Scientist: The target is a cupin domain-containing protein from Balneolaceae, and the starting design is a 76-residue helical minibinder.

Target: MKNYFPFFLILLILVGCNQQSETMNQDVATTDTTAEEVSEQRTLPDYDPAMDLTIMDVEGIEVLGDTLGVKMYIGTLQPGDSVGWHFHPDHTVYVIEGGTMEVYFKGMEKQTMELTSGVGFISPSLSDAAVNTGNTTIKLLTHDIYRPRE

Starting binder: DDEARTIILALQRIYNTTDDDDDKLRALELIARIAEGRGNPNAIFFLIEIALQSDDEQFRQQALQYLQRVQEAQSQ

Predicted starting complex, target first:
Amino acid sequence: MKNYFPFFLILLILVGCNQQSETMNQDVATTDTTAEEVSEQRTLPDYDPAMDLTIMDVEGIEVLGDTLGVKMYIGTLQPGDSVGWHFHPDHTVYVIEGGTMEVYFKGMEKQTMELTSGVGFISPSLSDAAVNTGNTTIKLLTHDIYRPRE
Amino acid sequence: DDEARTIILALQRIYNTTDDDDDKLRALELIARIAEGRGNPNAIFFLIEIALQSDDEQFRQQALQYLQRVQEAQSQ
Repeated sequence: MKNYFPFFLILLILVGCNQQSETMNQDVATTDTTAEEVSEQRTLPDYDPAMDLTIMDVEGIEVLGDTLGVKMYIGTLQPGDSVGWHFHPDHTVYVIEGGTMEVYFKGMEKQTMELTSGVGFISPSLSDAAVNTGNTTIKLLTHDIYRPRE
Repeated sequence: DDEARTIILALQRIYNTTDDDDDKLRALELIARIAEGRGNPNAIFFLIEIALQSDDEQFRQQALQYLQRVQEAQSQ
């Protein structure tokens, strides 16, 4: 993982940034670049195989199916290992084997997640990078959904 | 854990169906409190959804603020 938060920008610009610092008790410590990164993620990018975990030369990915606009795969991440920046469409995650994962997002604060076996969740389309910061193997079942929302 | 998921689903439903902005903000605040507790991924990813996808800038900015607060709570 190179640089997970290149910058947060204090946003007081005319160009498409909508942050209002005072009324929401926001202290935007970064400038226009952070707001642009969040705004760019609101737009669904064109498919890029260089950013697709299942195409990237990444160990621990096992594709189980790719049909009907859905790609189903298992990702395994050993303790201390990381996954570089990659892109998902809207996707599901189900925890097969849990652990502690630190997840990085574009233009947003990183999050430490305690993943418990049997937990499932759904994420919007985004890019992320991750590190297994725990001492157990993490194994996740994922469905990347390329079908448009209705 | 099953209880937290059930509560989060109920709060998400309230957020998605109410016409009252105060109720929406209250639902988001309660979801954020759950996220602070244990890094709950259901709560965190809903906040991310609102931060990236809401049509309303106020809710987007509020979700971003909550995500900062959640990260800070987890760094303790």

Where do they meet?

Colleague: Mainly along target strands and loops from Phe105 to Leu126. Binder helix 3 lays Ile44, Phe45, Ile48 and Leu52 across a hydrophobic patch including target Phe105, Met108, Met113 and Phe121, while helix 4 follows target Glu109 to Thr112. Every structure and outcome here is computed, not measured. Each trial mutates the baseline, the best binder so far.

Scientist: Is I44T/F45W/E49W a stronger or weaker binder than the baseline?

Colleague: Much weaker, by prediction. On helix 3, Thr44 loses isoleucine's contacts with target Gln111 and Met113, and Trp45 also loses Met113. Trp49 still touches target Pro124, but the binder shifts. The patch may need a closer fit than these shapes allow.

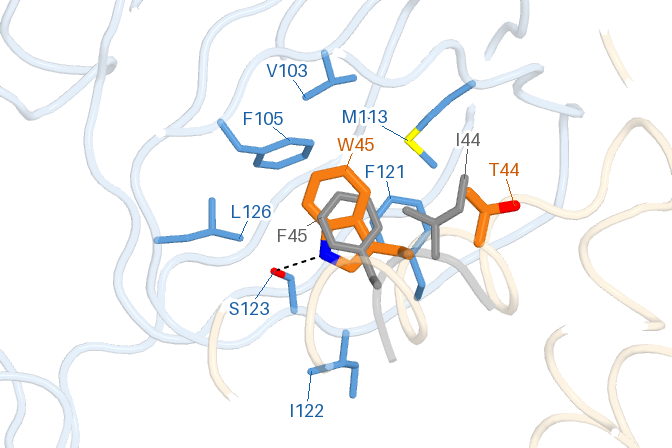
F45W and I44T near target Phe105, Met113 and Phe121, with old side chains gray, new ones orange and target residues blue. These views use one predicted model apiece and draw its polar contacts as dashes; the text counts only contacts that most of the models share.

Scientist: Does I44L/I48H/Q61H improve binding?

Colleague: No, predicted binding is far worse, with no reliable pose. Ile48 lay against target Phe105 and Met108, which plausibly suit polar histidine poorly, though Leu44 also changes a packing shape. Gln61 had no steady contact.

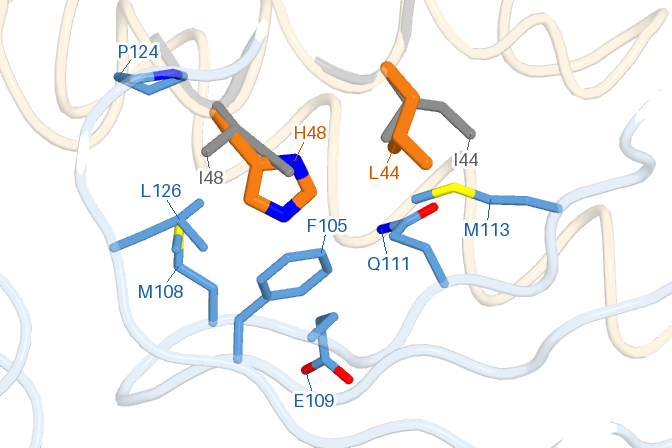
I48H and I44L overlaid on the baseline pose, near target Phe105, Met108 and Met113.

Scientist: Would I48T/E57Q/L64A leave binding unaffected?

Colleague: No, it is predicted to drop sharply. The binder shifts, Thr48 gives up target Phe105 and Met108, and Ala64 on helix 4 loses Met108 too. Position 57 makes no steady contact either way, so lost hydrophobic packing is the likely cause.

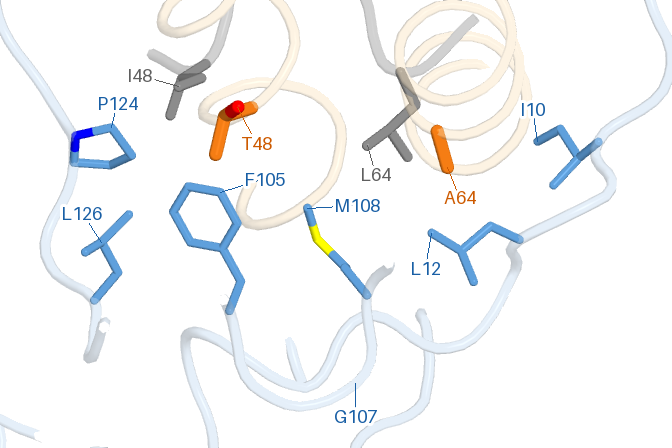
I48T and L64A near target Phe105 and Met108.

Scientist: How does N42Y/L52V/L67I affect affinity?

Colleague: Predicted affinity decreases. Tyr42 keeps the hydrogen bond to target Gly120, and Ile67 adds contact with target Met108. But the pose moves, and shorter Val52 loses target Leu126 and the backbone hydrogen bond to target Arg42. Reach may matter there.

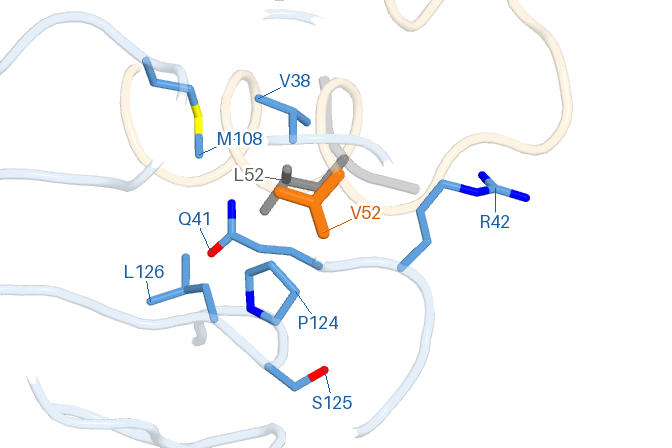
L52V near target Arg42, Met108 and Leu126.

Scientist: Is E57R/L64Q/Q71R stronger or weaker?

Colleague: Weaker, as modelled. On helix 4, Arg71 forms a salt bridge with target Glu109 but sits near positively charged Lys110. Polar Gln64 loses target Met108, Arg57 makes no steady contact, and the binder shifts. The losses seem to outweigh the salt bridge.

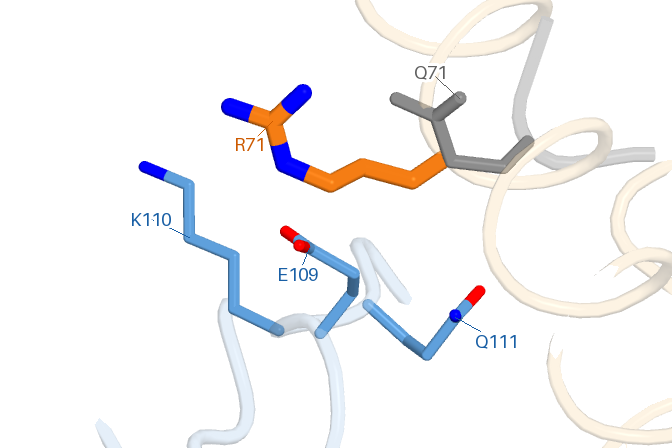
Q71R beside target Glu109 and Lys110.

Scientist: Does R5Q/G37E/G39K improve binding?

Colleague: Yes, by prediction, and it becomes the baseline. Loop residue Gly39 only grazed the target; Lys39 lies along target Thr112, Met113 and Glu114, hydrogen-bonding backbone to backbone with Glu114. On helix 1, Gln5 newly touches target Val119 and hydrogen-bonds to Gly120's backbone. Glu37 makes no steady contact. The broader interface probably helps.

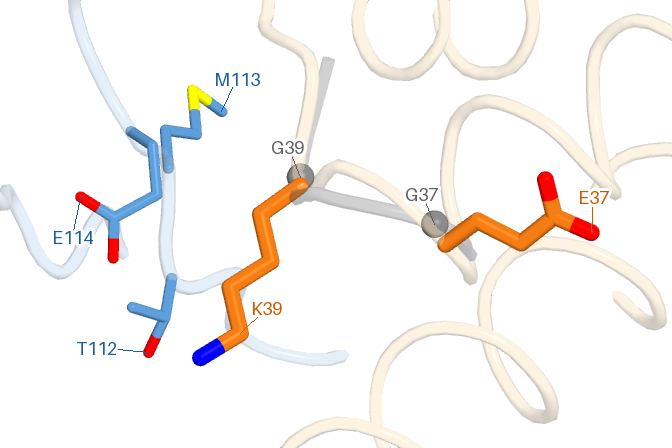
G39K and G37E near target Thr112, Met113 and Glu114.

Scientist: Would D19S/D20S/Q71S leave binding unaffected?

Colleague: No, predicted binding rises, so these mutations are carried forward too. Gln71 rested against target Glu109 and Lys110; Ser71 keeps Glu109 and hydrogen-bonds to Lys110's backbone, which suits a short hydroxyl side chain. Loop positions 19 and 20 have no steady contact, but shedding their negative charges could contribute.

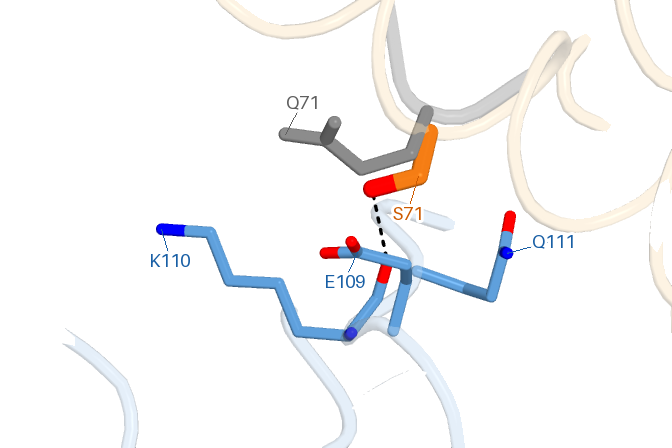
Q71S beside target Glu109 and Lys110.

Scientist: What does K39Q/L67Q/Q74L do to affinity?

Colleague: Predicted affinity falls steeply. Gln39 only brushes target Glu114, and Leu74 on helix 4 cannot replace glutamine's hydrogen bond to target Thr112's backbone. Gln67 gains a bond to target Glu109's backbone, apparently too little to offset releasing the strand.

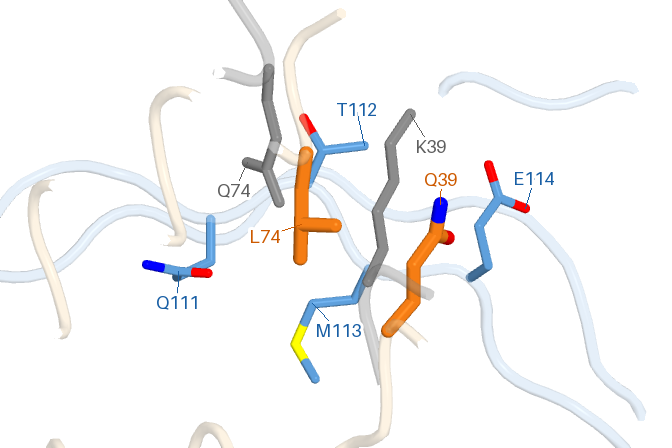
K39Q and Q74L near target Thr112 and Glu114.

Scientist: Is E49R/Q53I/Q61R stronger or weaker?

Colleague: It is predicted to be weaker. On helix 3, Ile53 swaps a hydrogen bond to target Arg149 for packing on it and Pro124. Arg49 still touches Pro124, Arg61 has no steady contact, and the pose shifts. Added positive charge may be unwelcome, but the contacts don't settle it.

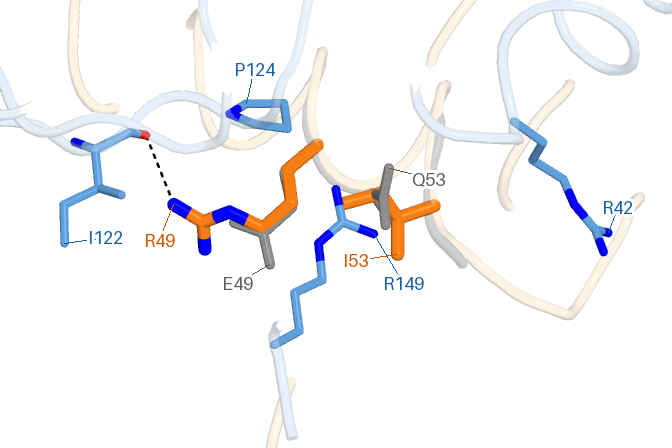
Q53I and E49R near target Pro124 and Arg149.

Scientist: Does K39I/S54T/R60Y improve binding?

Colleague: No, the prediction is far worse, with no dependable pose. Tyr60 removes a like-charge pairing with target Arg42, and Ser54 hardly touched the target. Branched Ile39 may fit the strand less well than flexible lysine, though that isn't isolated.

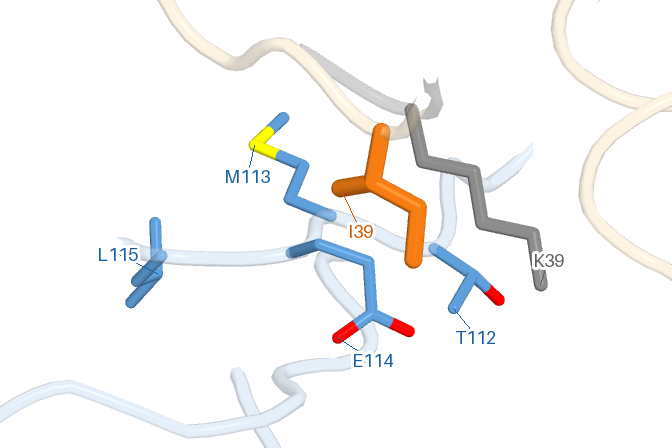
K39I overlaid on the baseline pose, beside target Thr112 to Leu115.

Scientist: Would N42A/F45I/Q74N leave binding unaffected?

Colleague: No, a large drop is predicted, and the binder docks differently. Ala42 and Asn74 lose the hydrogen bonds to target Gly120 and Thr112, while Ile45 loses target Met113, Phe121 and Ser123. Together those contacts probably held the orientation.

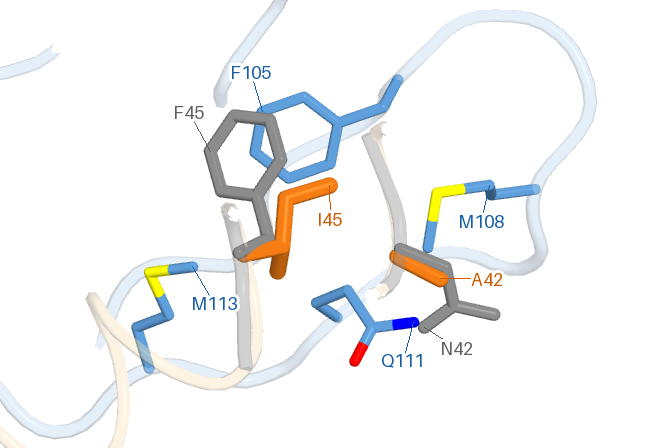
F45I and N42A, with the old binder overlaid on the new pose, near target Phe105, Met108 and Met113.

Scientist: How does Q5E/P41A/S71L affect affinity?

Colleague: Computed affinity decreases. Smaller Ala41 on helix 3 loses target Leu115. Binder Glu5 and Asn42 no longer hydrogen-bond to target Gly120, nor Leu71 to target Lys110. Unlike glutamine, glutamate normally cannot donate a hydrogen bond, which may contribute.

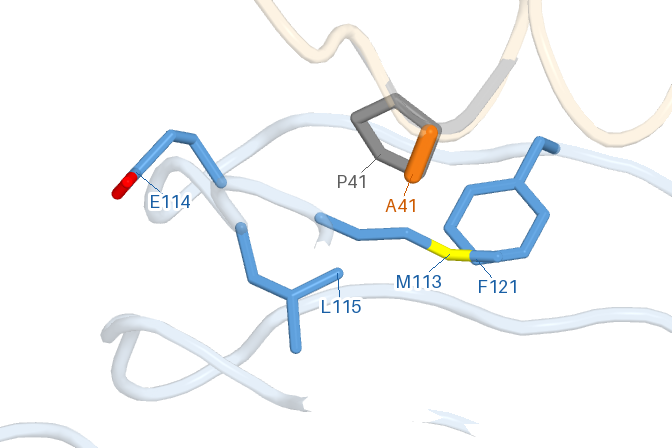
P41A, with the old binder overlaid on the new pose, near target Met113, Leu115 and Phe121.

Scientist: Is K39L/I48N/A51M stronger or weaker?

Colleague: Far weaker in the prediction, with no trustworthy pose. Asn48 puts a polar group where isoleucine met target Phe105 and Met108, a likely mismatch. Replacing strand-binding Lys39, or enlarging Ala51 beside target Val38, could also hurt.

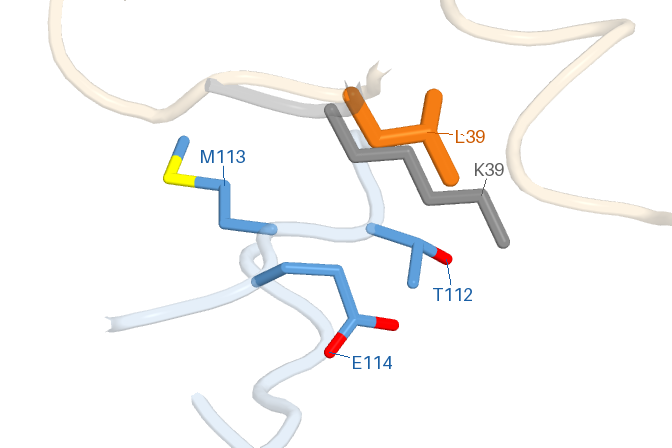
K39L overlaid on the baseline pose, beside target Thr112, Met113 and Glu114.

Scientist: Does Q5F/F45Y/Q68Y improve binding?

Colleague: No, predicted binding is much worse, and no convincing pose emerges. Tyr45 may force a hydroxyl among target Phe105, Met113 and Phe121. Phe5 also lacks the amide that bonded to target Gly120, and Tyr68 adds bulk where glutamine touched target Glu109.

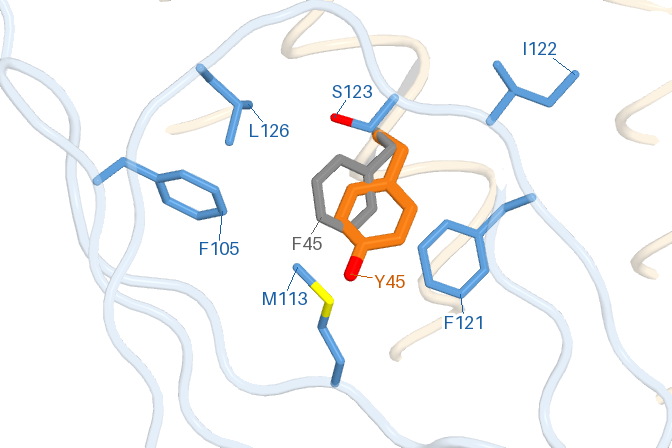
F45Y overlaid on the baseline pose, among target Phe105, Met113 and Phe121.

Scientist: Would K39G/V70I/S71Q leave binding unaffected?

Colleague: No, it is expected to drop. Gly39 keeps the backbone bond to target Glu114 but loses the packing along the strand, and Gln71 loses the bond to target Lys110. Position 70 only grazes target Gln111 either way, so the two reversions are the likelier cause.

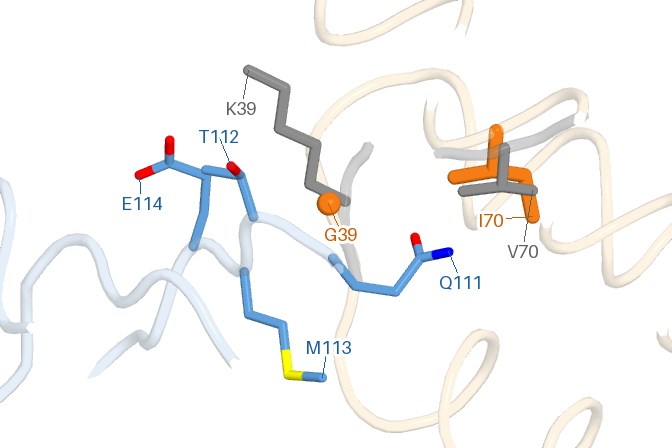
K39G and V70I along target Gln111 to Glu114.

Scientist: What does L52M/Q53V/L64Y do to affinity?

Colleague: Nothing discernible is predicted, so the baseline stays. Met52 and Tyr64 keep target Met108 covered, and Met52 retains target Leu126. Hydrogen bonds from positions 52 and 53 disappear, but in the shifted pose binder Asp55 forms a salt bridge with target Arg42, perhaps compensating.

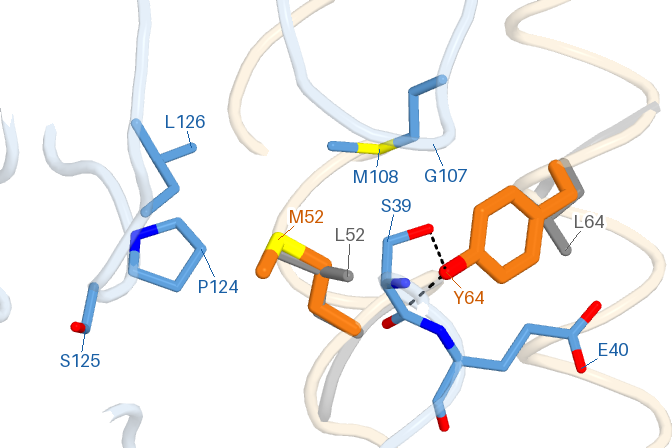
L52M and L64Y near target Met108 and Leu126.

Scientist: Is R38K/Q53M/Q74Y stronger or weaker?

Colleague: Much weaker, as computed. Met53 leaves target Arg149 for Arg42, and Tyr74 touches target Thr112 without hydrogen-bonding. As the pose shifts, binder Leu52 loses its bond to target Arg42. Lys38 on helix 2 skims target Glu114 as arginine did, so the lost bonds look more relevant.

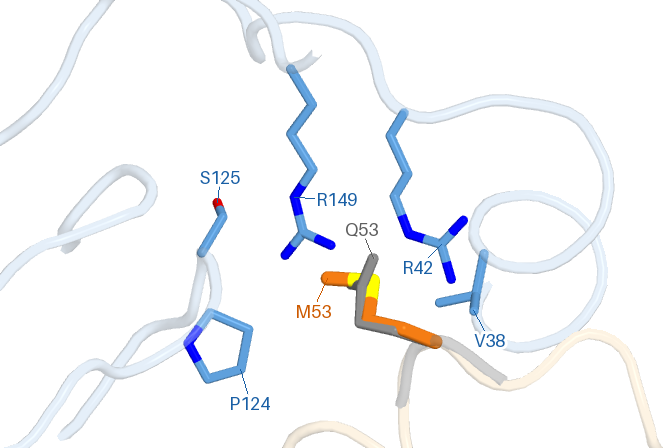
Q53M, with the old binder overlaid on the new pose, near target Arg42 and Arg149.

Scientist: Which design is best overall?

Colleague: The one carrying R5Q/D19S/D20S/G37E/G39K/Q71S, predicted to bind better than the start, with a confidently modelled interface.

Final binder: DDEAQTIILALQRIYNTTSSDDDKLRALELIARIAEERKNPNAIFFLIEIALQSDDEQFRQQALQYLQRVSEAQSQ

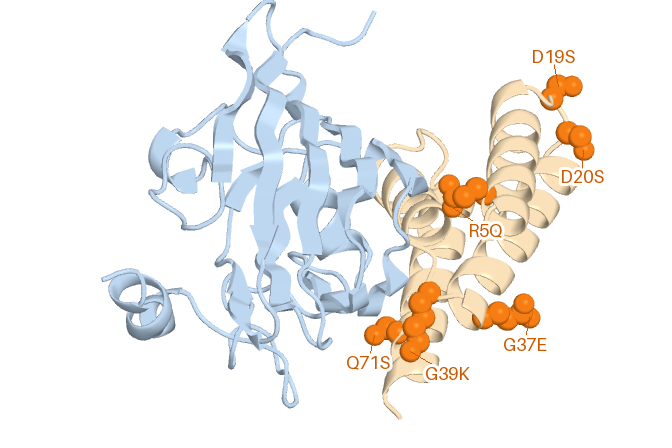
The final complex, with the target pale blue, the binder pale orange and side chains that differ from the start as orange spheres.

Scientist: What does this target want from a binder?

Colleague: The predictions favor a closely fitted hydrophobic center: binder Pro41, Ile44, Phe45 and Ile48 against target Phe105, Met108, Met113, Leu115 and Phe121. Binder positions 52 and 64 seem to need sizeable, largely nonpolar side chains over target Met108, with some freedom of shape.

Around that center, they favor hydrogen bonds to the target's backbone: binder Gln5 and Asn42 to Gly120, Ser71 to Lys110, and Gln74 to Thr112, with Lys39 lying along the strand at Glu114. Binder Gln53's bond to target Arg149 appears more negotiable.

They disfavor polar residues at binder position 48, reshaping Phe45, shrinking 52 or 64, and replacing Lys39 or Gln74. Because mutations always come in groups, these preferences remain inferences.